Nanobody design against a Bacillota anti-sigma factor antagonist

The target was an anti-sigma factor antagonist from Bacillota, with the sequence: MSFQIEKFIEDKKVRIVPVGDLDIVNSKGFKDEVLKLMDENQEILIDGEKLDYMDSTGLGVLISLYKKAKSTNSKLRLTKLKPNIYKLLDITGLNNVFEII

The starting nanobody, numbered sequentially rather than by an antibody scheme, was: QVQLVESGGGSVQAGGSLRLSCAASGSISSFMAMGWFRQAPGKEREGVAALLVAVELPYYADSVKGRFTVSLDNAKNTVYLQMNSLKPEDTALYYCAAIKDYSIDPLPPEVYDYWGQGTQVTVSA

In silico complex, binder last:
Amino acid sequence: MSFQIEKFIEDKKVRIVPVGDLDIVNSKGFKDEVLKLMDENQEILIDGEKLDYMDSTGLGVLISLYKKAKSTNSKLRLTKLKPNIYKLLDITGLNNVFEII
Amino acid sequence: QVQLVESGGGSVQAGGSLRLSCAASGSISSFMAMGWFRQAPGKEREGVAALLVAVELPYYADSVKGRFTVSLDNAKNTVYLQMNSLKPEDTALYYCAAIKDYSIDPLPPEVYDYWGQGTQVTVSA
């Protein structure tokens, strides 16, 4: 299985660990699942430790999650981004948009 | 059907300023990006400025950087283009456009699905 989502939920805080590649094949599924979790939780942490690759469809997902967080006054943060993922955010200007810890 | 309506065009002397407005019939938050485009007689339509709506990240063509500013007002459901230090070369029909999908570069007109009818900007020497 090339893509999976590991979830760790505690007290309306969720850490979400995408595993593998976030591309056109799995971006909609990832988006839909995270949006559901955001309906039930106030703090969302996307942990990139196991995220190997992301393309433009994945960036669109992150922007959609940001939009949801803004509309619900919830917290969205990214962490443990691999160098290639961070570079993609940097060259697109999105590194200044997301809270990266 | 989404409608985009531009306003604020007109005639000004070189060095002057104009502010264009683009009002949307639906919520602008439903779009990923909104942008301003222009077409001068005999030329292809070109991107001028664009904004990723949710994150308010602006993009500018090199020819307008430092002179034009794109912004939005969610409460008024409107996107603006502030045009300062206008030049005769800025003379064109200006269009507002929108798209629901993310594009890494939202300046090319080809990526946009929703278009307004345009407002004329004329800058005299």

All structures and outcomes here were computed, and none was confirmed by experiment.

The first candidate, Y59P, was strongly disfavored by the calculation relative to the starting design. Y59, in the binder's CDR2, had only grazed target T92, yet with proline there no reliable complex was predicted. So light a contact hardly explains the loss. Proline restricts the backbone and lacks an amide hydrogen, so it may have disturbed the strand that supports CDR2.

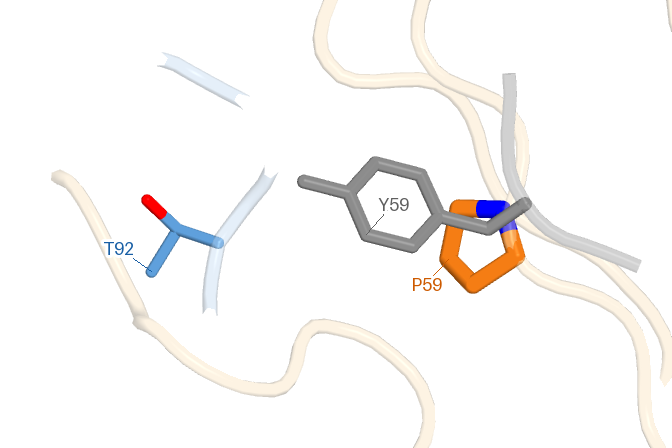
Y59P beside target T92, with the old side chain in gray, the new one in orange and target residues in blue. Here and below, any dashes link polar atoms that lie close in one sampled model; only those that persist from model to model count as bonds in the text.

A54K underperformed the starting design in silico by a wide margin. The binder's small CDR2 alanine had rested against target K67, whereas the lysine variant had no dependable placement. A long, positively charged side chain next to another lysine could have brought both crowding and repulsion.

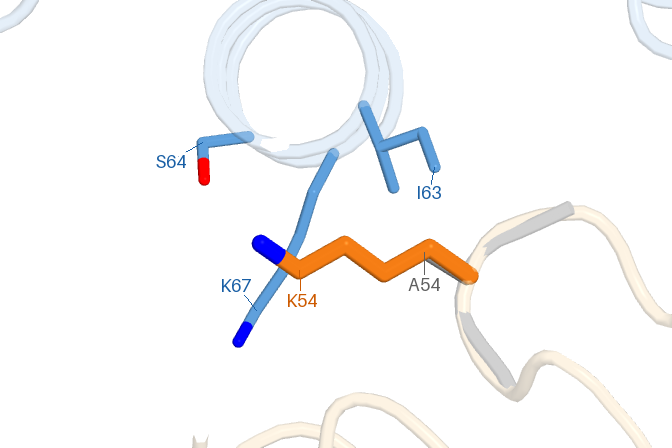
A54K laid onto the earlier design's pose, with target I63, S64 and K67.

S30Y+L57I+Y102H also fell far short in silico and gave no convincing complex. On the binder, S30 had made no lasting contact, L57 had lain against target G93, and Y102 in CDR3 had covered target S56, L59, G60 and I63. A smaller, more polar histidine may have suited that largely nonpolar helical patch poorly, but its effect could not be separated from the other edits.

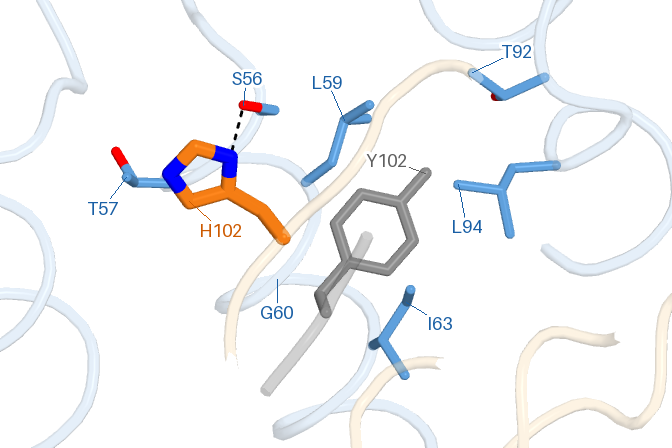
Y102H with target S56, L59, G60, I63 and neighboring residues.

The calculation heavily disfavored A54G+K100S+Y102F. Binder F102 covered the same target residues as the tyrosine, and position 100 stayed clear of the target with either side chain. The visible change was at binder position 54, where glycine only brushed target Y66, K67 and K70 in place of alanine's firmer contact with K67. Losing the methyl group may have loosened both packing and loop, though this edit was not tested alone.

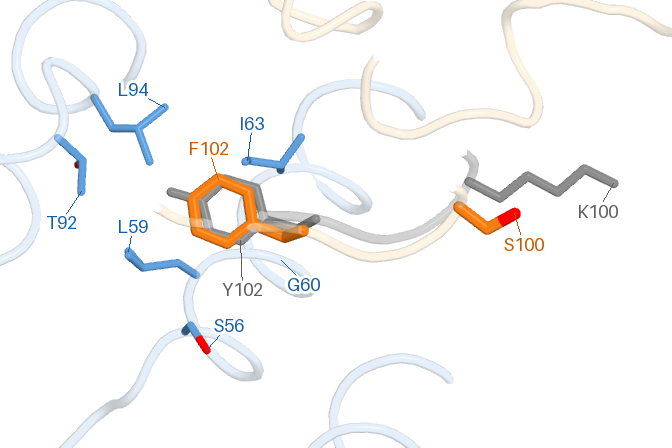
Y102F and K100S, with target S56, L59, G60, I63, T92 and L94.

V55F fared much worse in silico than the starting design, which remained the incumbent. The binder's CDR2 valine had nestled against target Y66 and V97, and with phenylalanine the model could not place the nanobody with confidence. Although both side chains are hydrophobic, the site probably lacked room for a ring.

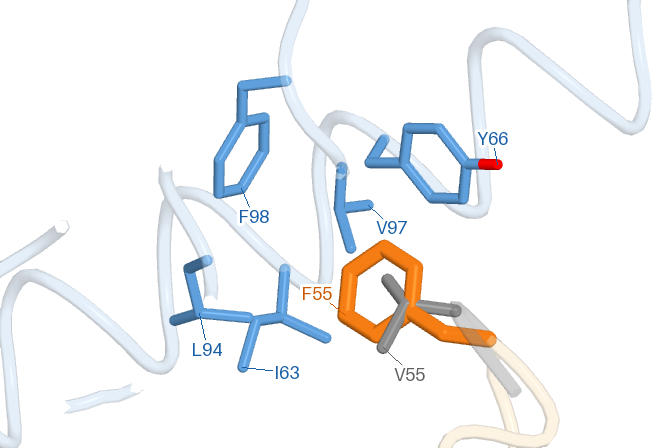
V55F among target I63, Y66, L94, V97 and F98.

S29Y+V55T+Y102M was favored by the calculation and became the incumbent. In CDR1, binder Y29 kept the hydrogen bond from its backbone to target K67 and added packing against that lysine. T55, similar in shape to valine, still met target Y66 and V97, while flexible, nonpolar M102 covered the patch that Y102 had occupied. Unedited residues gained too: binder L57 now reached target L94 and V97, and binder Y59 formed a hydrogen bond to the backbone of target T92. CDR2 seems to have settled more closely, but no one edit could be credited.

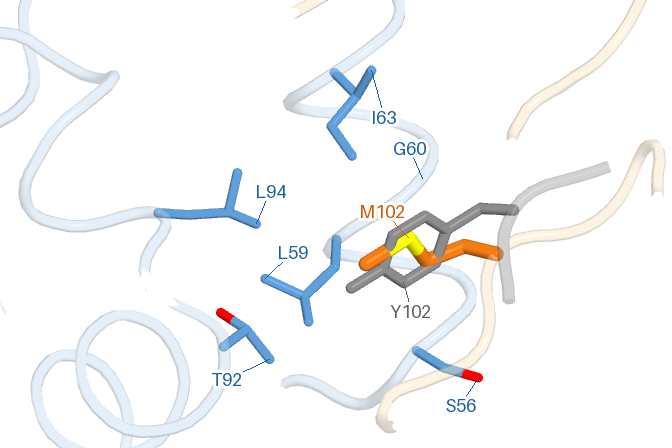
Y102M with target S56, L59, G60, I63, T92 and L94.

Y29V+T55I+Y59L greatly underperformed the new incumbent in silico, and no trustworthy complex emerged. The edits removed the binder's ring beside target K67, enlarged the residue facing target Y66 and V97, and took away the side chain that bonded to target T92. Any of these could have contributed.

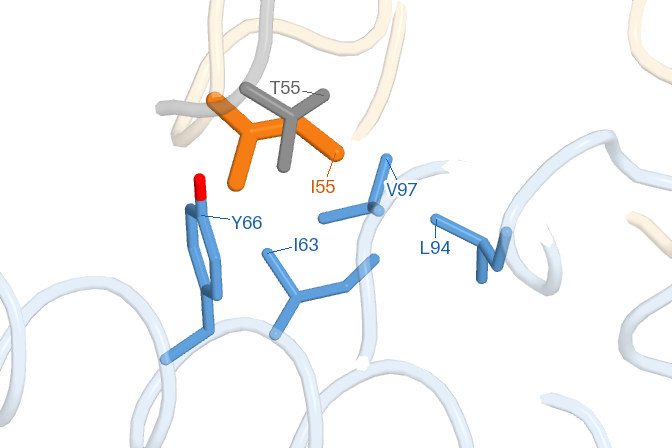
T55I with target I63, Y66, L94 and V97.

Y29E outperformed the incumbent in silico and replaced it, with T55 and M102 carried forward. Binder E29 gave up the tyrosine's packing against target K67 but retained the backbone hydrogen bond, so the ring was evidently dispensable. A negative charge near that lysine may have helped, although no salt bridge was seen and the contacts alone did not account for the gain.

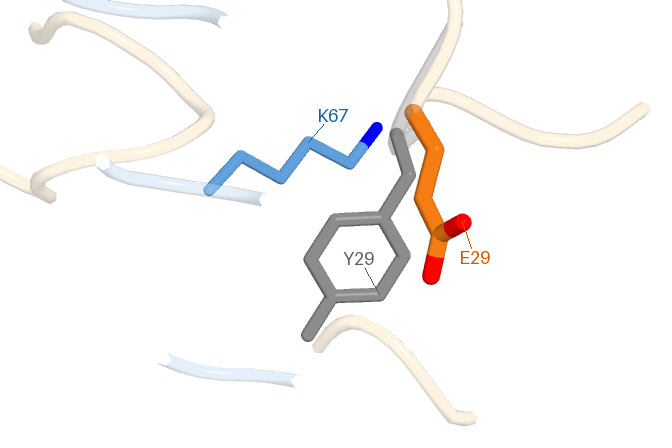
Y29E beside target K67.

T55W+L57V+Y59E was sharply disfavored by the calculation, with no reliable binding arrangement. Tryptophan put a large ring at binder position 55, where phenylalanine had already fared badly. Valine shortened the binder side chain that spanned target G93, L94 and V97, and glutamate could not donate a hydrogen bond to the target backbone at T92 as tyrosine could. Crowding at 55 was a plausible cause, but not an isolated one.

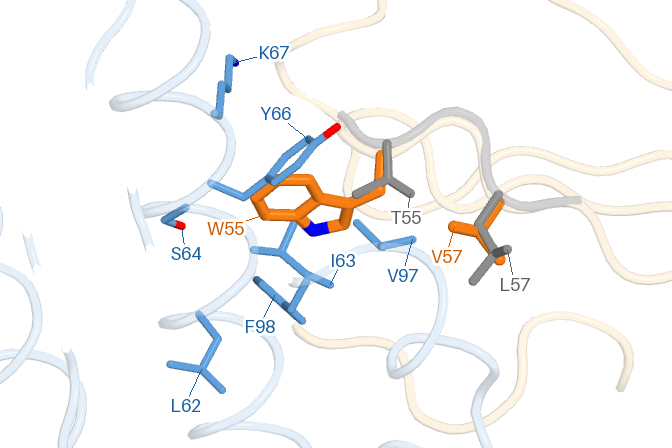
T55W and L57V laid onto the earlier design's pose, with target residues including I63, Y66, K67 and V97.

E29D+T55W+I104W likewise underperformed badly in silico and left the complex uncertain. Aspartate preserved the charge at binder position 29, near target K67. The tryptophans were more drastic, replacing binder T55 against target Y66 and V97 and the CDR3 residue I104 against target S56 and T92. Excess bulk seemed the likelier problem, which left aspartate's own effect unknown.

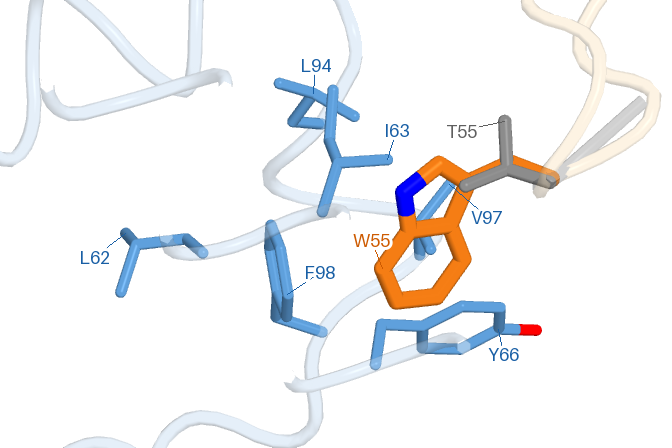
T55W laid onto the earlier design's pose, with target residues including I63, Y66, L94 and V97.

For E29Q+L52F+I104W, the calculation was again strongly unfavorable, and it found no dependable placement. Glutamine removed the binder's charge near target K67, and phenylalanine enlarged a CDR2 residue that had only skimmed target I63 and L94. The recurrence of I104W suggested limited room beside target S56 and T92, though that edit never appeared by itself.

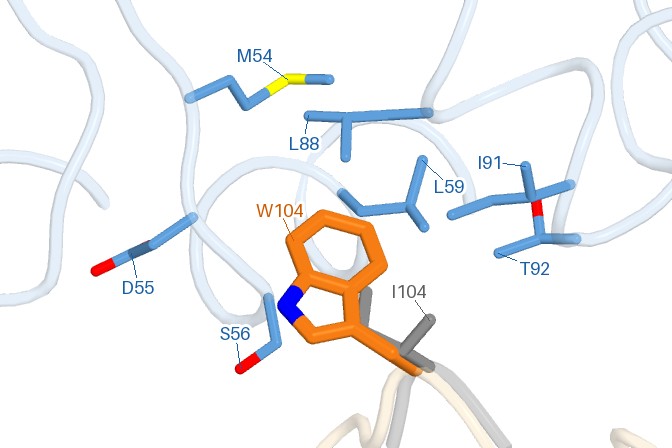
I104W with target S56, L59, L88, I91, T92 and nearby residues.

Y59L on its own underperformed the incumbent in silico, plainly but not drastically. Binder Y59 had been hydrogen bonded to the backbone of target T92, whereas leucine, shorter and without a hydroxyl, made no lasting contact. This supported a useful role for the tyrosine. It also suggested that the much larger loss with Y29V+T55I+Y59L had involved the other edits.

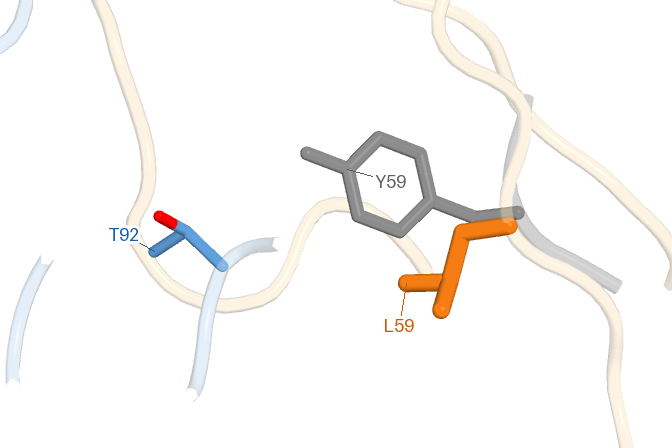
Y59L beside target T92.

E29Y+T55F+L57V was disfavored by a large margin in the calculation, and its position on the target was unresolved. Tyrosine at binder position 29 had been compatible with a well-defined complex before, so suspicion fell mainly on CDR2. There, F55 again set a ring against target Y66 and V97, and V57 offered less reach toward target G93, L94 and V97.

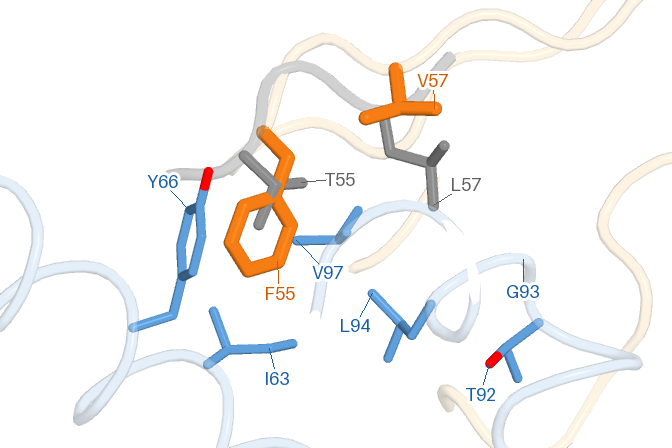
T55F and L57V with target I63, Y66, T92, G93, L94 and V97.

M32S+L52I+T55S trailed the incumbent by a long way in silico, and the nanobody shifted on the target. Binder S32 lost the methionine's contact with target I63, while I52 only grazed target T92. Binder S55 left target Y66 and V97 to lie against G93 and L94 and bond to the T92 backbone. Binder L57 and M102 also picked up target T92, and binder Y59 bonded to the backbone of target I91. However, binder A54 came away from target K67, and binder L57 from target L94 and V97. The new contacts apparently did not make up for the lost packing.

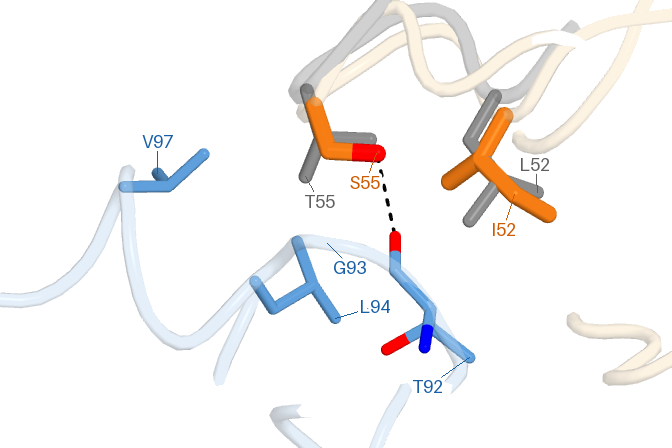
T55S and L52I, with the old binder laid onto the new pose, beside target T92, G93, L94 and V97.

The calculation strongly disfavored T55V+M102I+I104A, which yielded no credible complex. Valine at binder position 55 had been accommodated in the starting design, making the CDR3 edits the likelier cause. Branched isoleucine may have followed the target surface from S56 to I63 less well than methionine, and alanine removed most of the side chain that had met target S56 and T92.

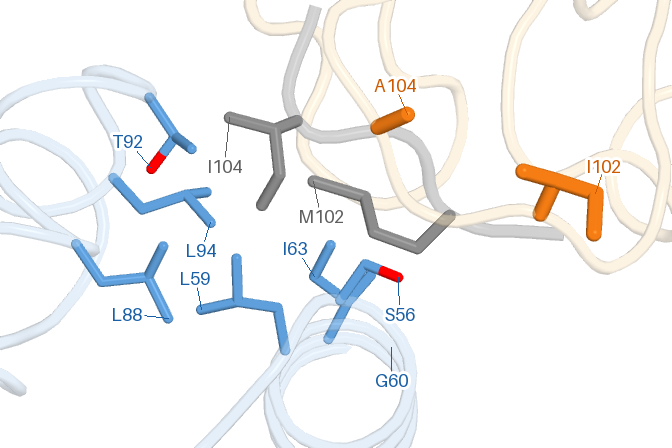
M102I and I104A laid onto the earlier design's pose, with target residues including S56, L59, G60, I63 and T92.

M32Q substantially underperformed in silico. The binder's CDR1 methionine had packed against target I63, but glutamine made only glancing contact with target G60 and I63. Because the two side chains are similar in length, the result pointed to a need for nonpolar character beside the isoleucine.

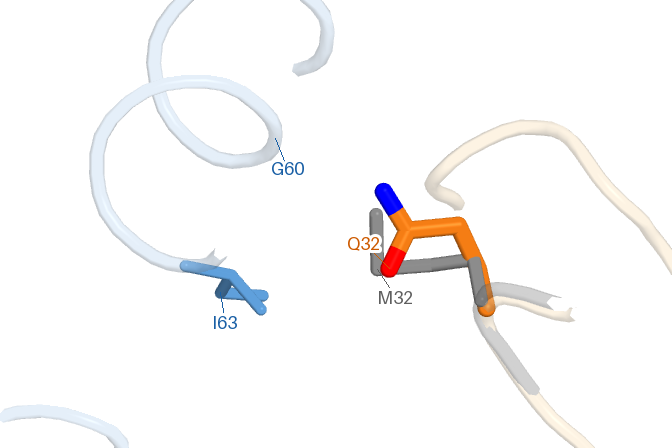
M32Q beside target G60 and I63.

M32F+L52G+T55S was heavily disfavored by the calculation and could not be placed reliably. On the binder, a rigid ring replaced the methionine against target I63, glycine removed the side chain near target I63 and L94, and serine lacked threonine's methyl group at the site formed by target Y66 and V97. A poorer fit at any of these was possible, and the incumbent stood.

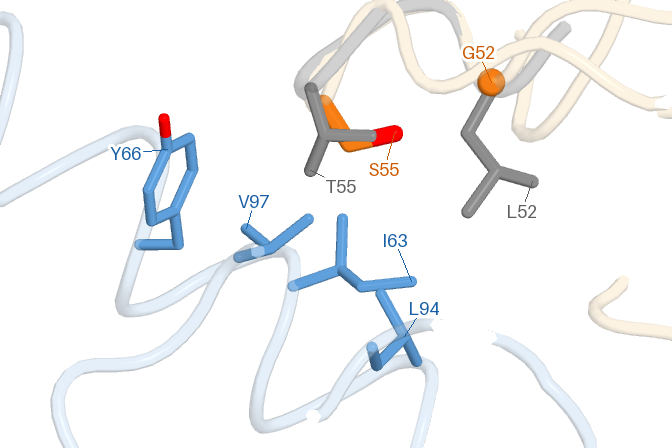
T55S and L52G laid onto the earlier design's pose, with target I63, Y66, L94 and V97.

The best design overall was the Y29E candidate, which differed from the start by S29E+V55T+Y102M. It far outperformed the starting nanobody in silico, and its interface was predicted with confidence.

Its sequence was: QVQLVESGGGSVQAGGSLRLSCAASGSIESFMAMGWFRQAPGKEREGVAALLVATELPYYADSVKGRFTVSLDNAKNTVYLQMNSLKPEDTALYYCAAIKDMSIDPLPPEVYDYWGQGTQVTVSA

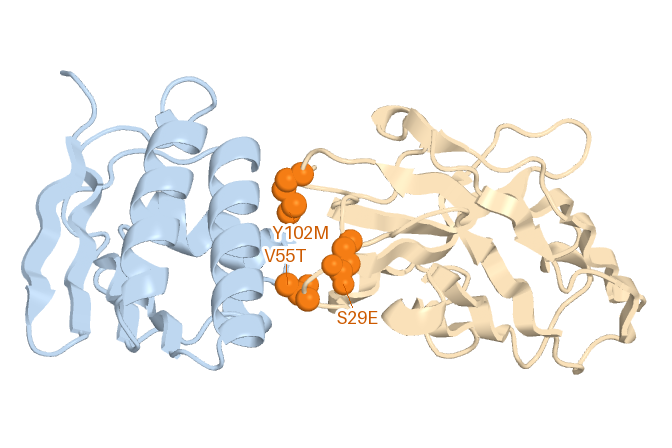
The whole final complex, with the target in pale blue, the binder in pale orange and the side chains that differ from the start as orange spheres.

The predictions favored a binder that covered the target's largely nonpolar helical surface with side chains of modest size. In CDR3, M102 lay across target S56, L59, G60 and I63, and I104 met target S56 and T92. In CDR1, nonpolar M32 was preferred against target I63, and glutamate outperformed tyrosine at position 29, whose backbone bonded to target K67. In CDR2, the favored arrangement had small A54 against target K67, compact T55 against target Y66 and V97, L57 across target G93, L94 and V97, and Y59 bonding to the backbone of target T92.

The clearest things to avoid, each disfavored as a single edit to the binder, were lysine at 54, phenylalanine at 55, glutamine at 32, and proline or leucine at 59. Tryptophan at 55 or 104, serine at 55, and replacements of L52 or L57 were disfavored only in combination with other edits, so the computed case against them was less direct.